Client: The target is a Fic/DOC family protein from Gammaproteobacteria, possibly just one domain of it. The site spans several helices and neighboring loops, and my binder is an 88-residue minibinder.

Target sequence: MRDKYGVEQDTYCYSESTVLKNLLNIRNLEELEEAEAEFILTRVQSYEPIFTNFDLNHLKTIHYHLFQDLYSWAGQIRTVDISKGNSRFCTTSRIEPEAEKLLAALNETSLSTMNQDEVASTIAEFYCDLNVVHPFRDGNGRTQRLFFDEFVGNHHYKINWDLVSRDEWVEANIAGFHCDYSLMTHIFARTIYSY

Starting binder sequence: MSLEDFKTDPKDVDFDPDLVDEPSKNKKLFEEVFEELRDELEEIRKGIPDDDFDELEEKIKELVKEYFDGGIPEEDLEKLAKWLRIVV

Consultant: The structures and binding effects I describe are computed, so however plausible, none is a measurement. Each mutant is compared with the parent sequence, meaning the best design up to that point.

Client: What does T8→M do in the binder's first helix?

Consultant: It is predicted to bind about as well as the parent sequence. T8 rests against target L41, whereas M8, in a shifted pose, meets target R145, W161 and W169. Binder D9 loses its salt bridge to target R166, so gains and losses may cancel.

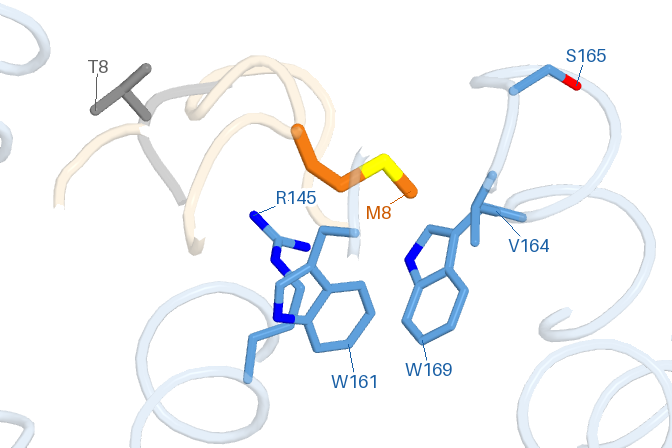
T8→M near target R145, W161 and W169, with the old binder laid onto the new pose; in close-ups, old side chains are gray, new ones orange and target residues blue. Only one of the repeated predictions is pictured each time, with dashes for its possible hydrogen bonds; the discussion ignores those that don't recur across predictions.

Client: And F30→Q/V87→E?

Consultant: This mutant is predicted to bind far more weakly. In the parent sequence, F30 in helix 3 lies against target H178 and C179, and V87 in helix 5 makes a backbone hydrogen bond to target R88. The mutant has no reliable placement, so its contacts are unknown. Both mutations make a nonpolar side chain polar, but neither can be blamed individually.

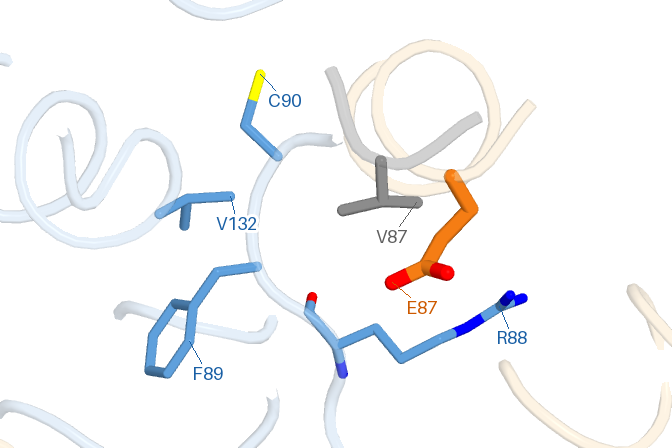
V87→E with target R88, F89, C90 and V132.

Client: What about K7→L in helix 1?

Consultant: It is expected to enhance affinity, and it becomes the parent sequence. K7 contacts target V44; leucine keeps that contact and adds target R142. Leucine plausibly suits the nonpolar valine while removing a positive charge near the arginine.

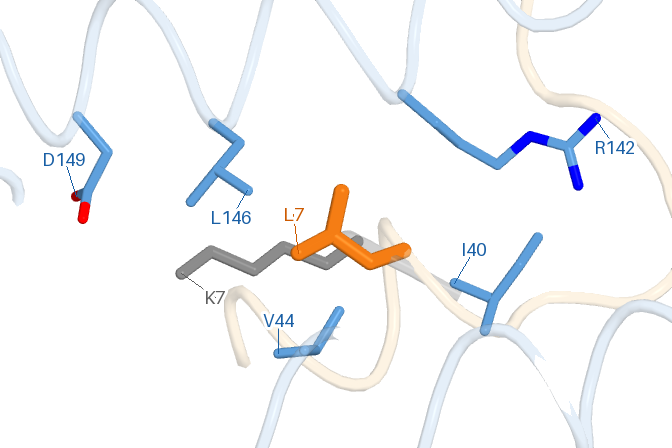
K7→L with target I40, V44, R142, L146 and D149.

Client: How does F15→N/V20→R fare?

Consultant: Predicted binding is essentially unchanged. Loop residue F15 nestles among target F89, N173, I174 and F177, while asparagine only grazes target K84. In helix 2, R20 keeps valine's contact with target I174. The contacts don't explain why losing the ring costs so little.

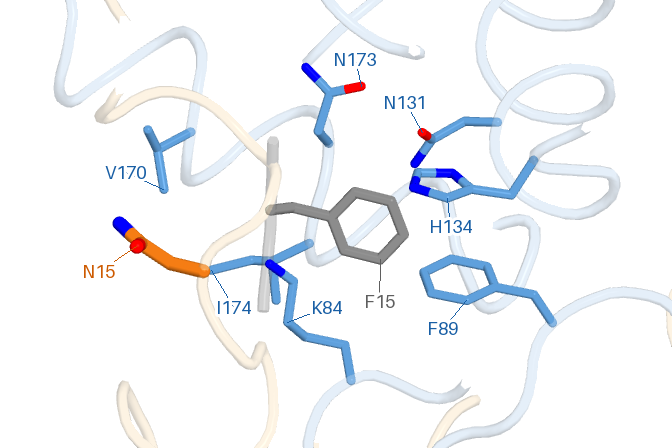
F15→N with target K84, F89, N173 and I174.

Client: What happens with F30→Y?

Consultant: No real change in affinity is expected. Tyrosine lies against target H178 and C179 just as phenylalanine does, so the shared ring seems sufficient, and the hydroxyl finds no hydrogen-bond partner on the target.

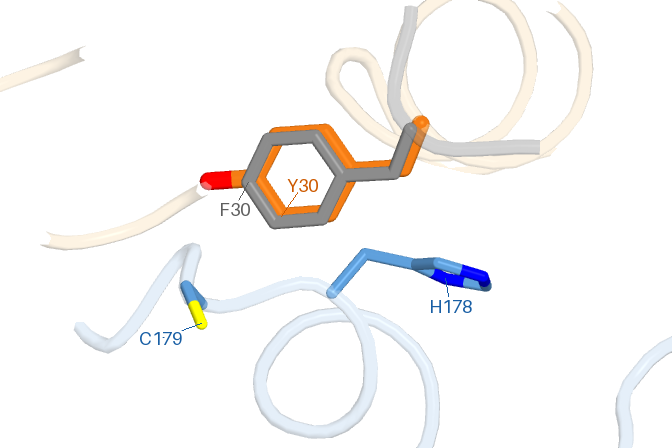
F30→Y with target H178 and C179.

Client: And the loop mutations D16→N/D50→S?

Consultant: The pair is predicted to bind much like the parent sequence. Position 16 goes from contacting target K84 to brushing it and I174. S50 gives up aspartate's salt bridge to target R94 but retains the backbone hydrogen bond, suggesting that this charge pair is dispensable.

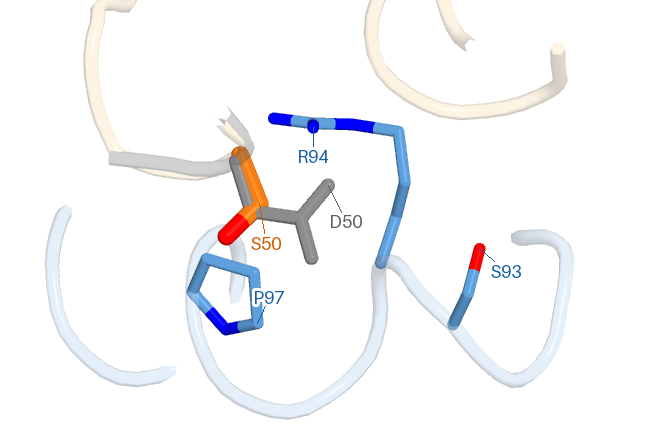
D50→S with target S93, R94 and P97.

Client: What does P23→V/F53→T do?

Consultant: It is predicted to bind more tightly, so both mutations enter the parent sequence. In helix 2, P23 has no lasting target contact, but valine reaches target E171 and I174. In helix 4, F53 lies against target P97, E98 and K101; threonine keeps K101 and hydrogen-bonds to target R94. Binder D54 also gains a salt bridge to K101. Added packing at one position or a better polar match at the other could be responsible.

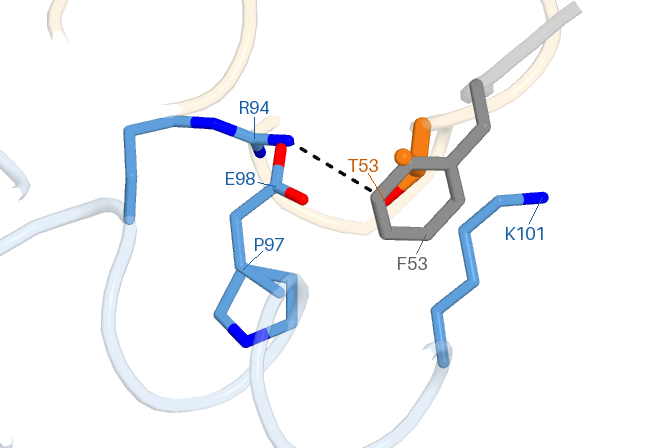
F53→T with target R94, P97, E98 and K101.

Client: What about D12→Y, in the loop after helix 1?

Consultant: It is predicted to bind neither better nor worse. D12 forms salt bridges with target R142 and R145 but sits near the like charge of target D138. Tyrosine leaves all three and leans on target R166. Relieved repulsion and new contacts may offset the lost bridges.

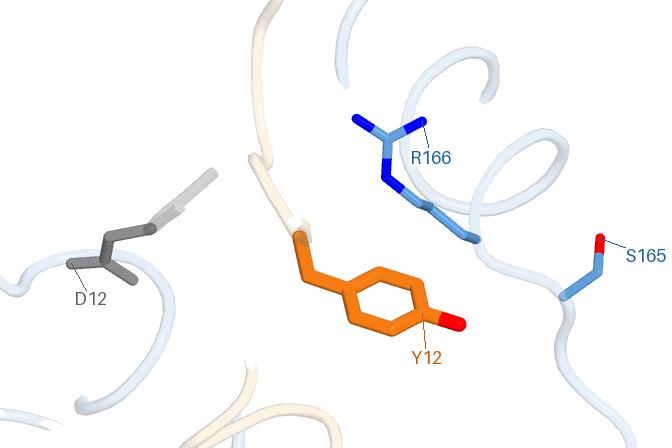
D12→Y with target S165 and R166, the old binder laid onto the new pose.

Client: And L7→K/N26→I?

Consultant: This combination is predicted to impair binding. L7 contacts target V44, R142 and L146, whereas lysine reaches only target L41. In helix 3, I26 still touches target H178 and adds D180, but loses asparagine's hydrogen bond to the H178 backbone. Binder M1 also loses backbone bonds to target D162 and V164. The earlier K7→L result makes lysine a likely contributor, though I26 may share the cost.

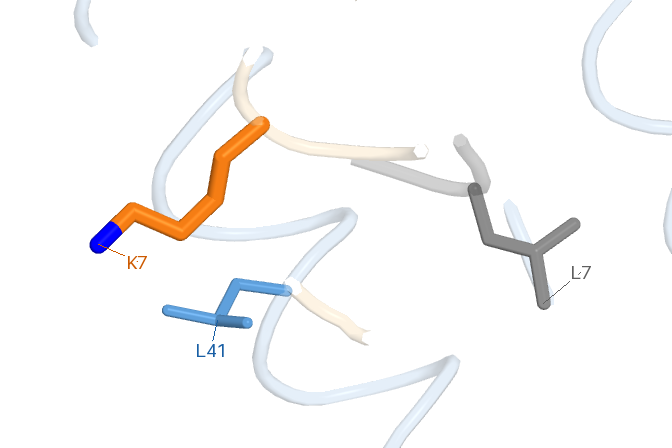
L7→K with target L41, the old binder laid onto the new pose.

Client: How about F6→M in helix 1?

Consultant: Predicted affinity stays about level. Methionine preserves the backbone hydrogen bond to target R145 and the packing against R145, W161 and W169, losing only V164. A flexible nonpolar chain apparently substitutes for the ring.

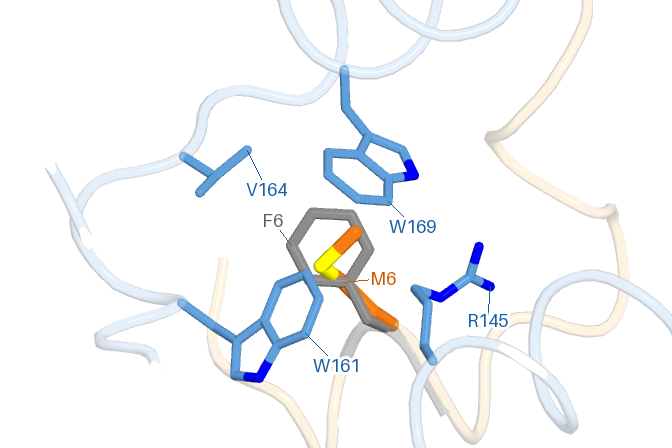
F6→M with target R145, W161, V164 and W169.

Client: What comes of L7→Y/K27→S?

Consultant: It is expected to leave affinity much as it is. Tyrosine retains leucine's contacts with target V44 and L146, trading R142 for a hydrogen bond to target D149. In helix 3, serine touches target H178 as lysine does. The main contacts survive, which may explain the tolerance.

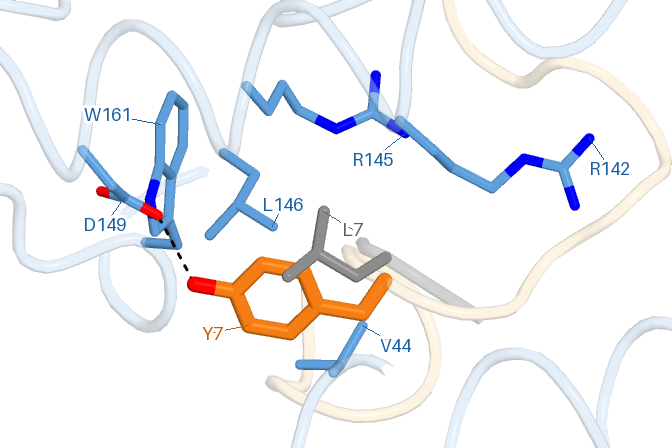
L7→Y with target V44, R142, L146 and D149.

Client: And F6→W/L19→K?

Consultant: This mutant is predicted to bind better, and it takes over as the parent sequence. Tryptophan keeps phenylalanine's contacts with target R145, W161, V164 and W169, adds S165, and hydrogen-bonds to the W161 backbone. In helix 2, L19 rests on target I174, while lysine only skims it and D167. The larger ring with its NH donor is an attractive explanation, but K19 arrives with it, so the credit cannot be divided.

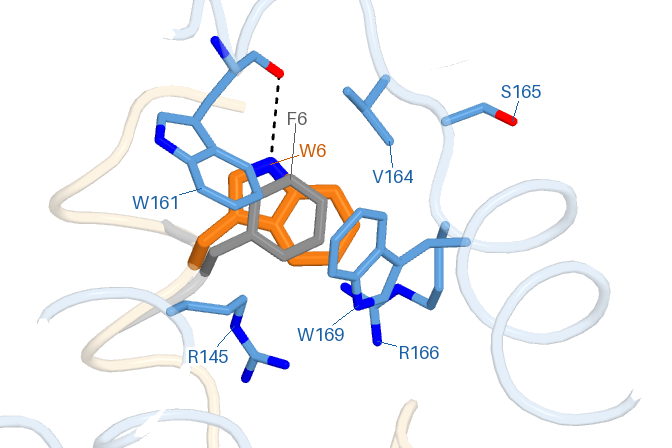
F6→W with target R145, W161, V164, S165 and W169.

Client: What does T8→S/R45→E do?

Consultant: Binding is predicted to stay about the same. Serine maintains threonine's contacts with target I40 and L41. In helix 3, R45 lies against target R94, while glutamate only brushes it and S93. The charges now complement each other, but no salt bridge forms, perhaps explaining the lack of gain.

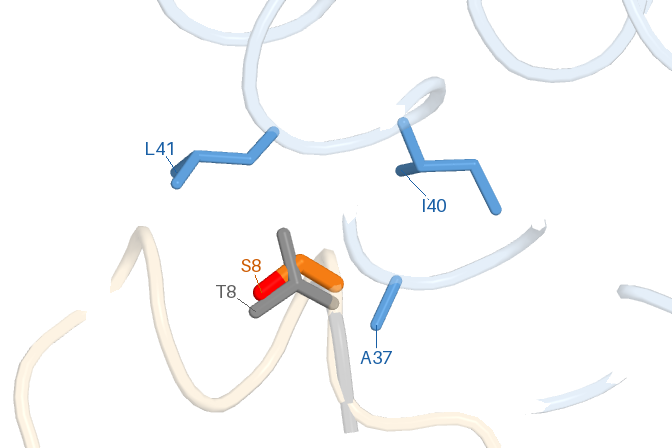
T8→S with target A37, I40 and L41.

Client: What about V87→H?

Consultant: It is predicted to bind with similar strength. Histidine keeps valine's backbone hydrogen bonds to target R88 and T91, and adds packing against R88 and a bond to its backbone. Those additions bring no evident benefit, possibly because binder V13 loses contact with target W169 and V170.

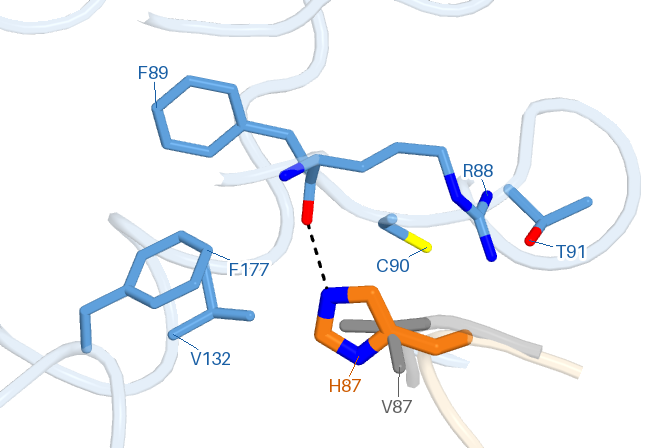
V87→H with target R88, F89, C90 and T91.

Client: And D16→E?

Consultant: Affinity is expected to hold steady. Both acidic side chains make only glancing contact with target V170 and I174, so the extra methylene seems to have little to engage.

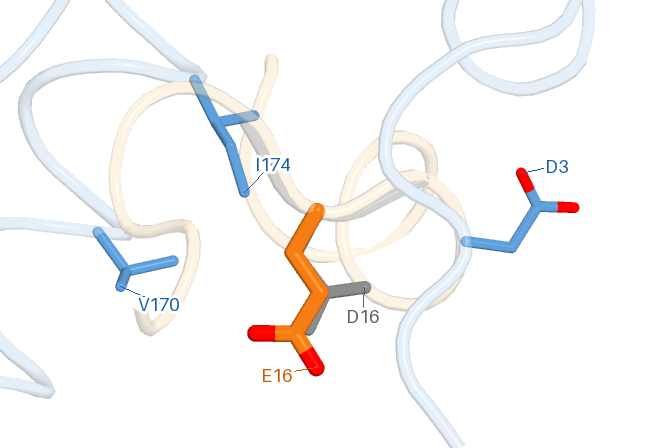
D16→E with target D3, V170 and I174.

Client: How does W6→R/K27→P fare?

Consultant: It is expected to reduce affinity sharply. Arginine hydrogen-bonds to the backbones of target W161 and V164, but loses tryptophan's packing against R145, S165 and W169. P27 loses lysine's contact with target H178. A positive charge beside R145 may be unfavorable, and proline may disturb helix 3; either or both could account for the drop.

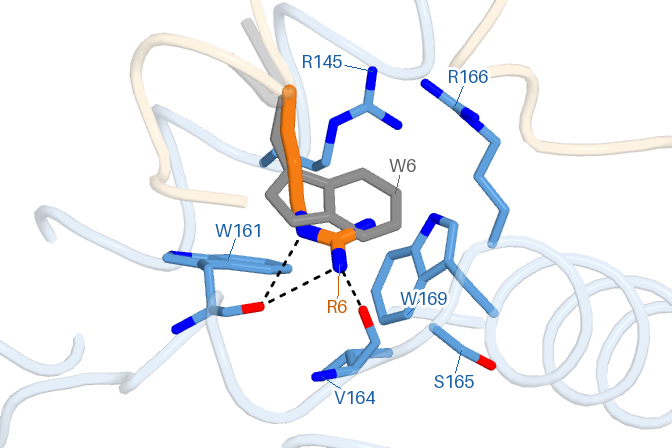
W6→R with target R145, W161, V164, S165 and W169.

Client: What happens with F15→L?

Consultant: No appreciable shift in binding is predicted. Leucine holds on to target K84, I174 and F177, exchanging S87 for F89. Together with the earlier asparagine mutant, this suggests that position 15 needs no aromatic ring.

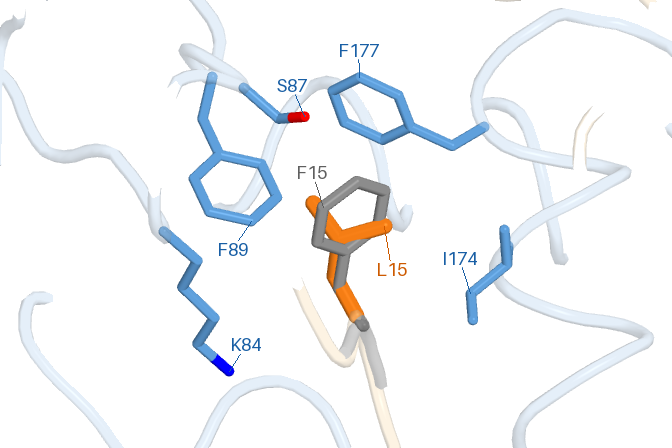
F15→L with target K84, S87, F89, I174 and F177.

Client: And S2→G, near the N-terminus?

Consultant: It is predicted to bind about equally well. The hydrogen bond to target D162 uses the binder's backbone, which glycine also supplies. Binder M1 loses its own bond to D162, with little apparent consequence.

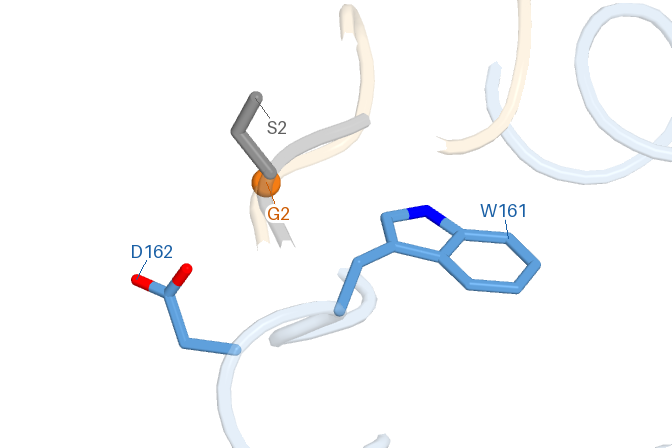
S2→G with target W161 and D162.

Client: Which design is best overall?

Consultant: The one carrying F6→W/K7→L/L19→K/P23→V/F53→T, which is predicted to bind far more tightly than the starting binder, with a confidently modelled interface.

Final binder sequence: MSLEDWLTDPKDVDFDPDKVDEVSKNKKLFEEVFEELRDELEEIRKGIPDDDTDELEEKIKELVKEYFDGGIPEEDLEKLAKWLRIVV

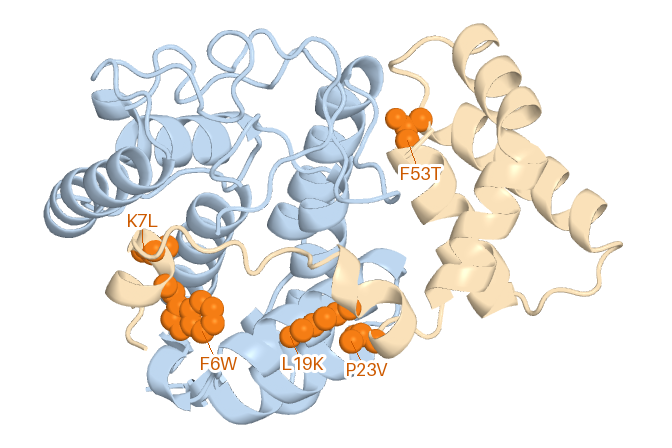
The final complex, with the target pale blue, the binder pale orange and side chains that differ from the start as orange spheres.

Client: So what does this target want from a binder?

Consultant: The predictions favor large, uncharged side chains at binder positions 6 and 7. Tryptophan at 6 covers target R145, W161 and W169, with phenylalanine and methionine workable in an earlier parent sequence. Leucine at 7 meets target V44 and L146, and tyrosine appears tolerated. They also favor valine at 23, against target I174, together with threonine at 53, beside target R94 and K101.

Target H178 and C179 meet an aromatic ring at binder 30, while binder N26 hydrogen-bonds to the H178 backbone. In helix 5, K82 pairs with target E125 and D129, W83 and I86 cover target V132, and position 87 bonds through its backbone. Positions 82, 83 and 86 are never varied, so their importance is inferred from contacts alone.

Binder positions 2, 8, 12, 15, 16 and 50 look permissive, and extra contacts or complementary charges do not guarantee a predicted gain. The predictions argue against lysine at 7, and against the pairs L7→K/N26→I, F30→Q/V87→E and W6→R/K27→P, each of which swaps a nonpolar interface side chain for a polar or charged one.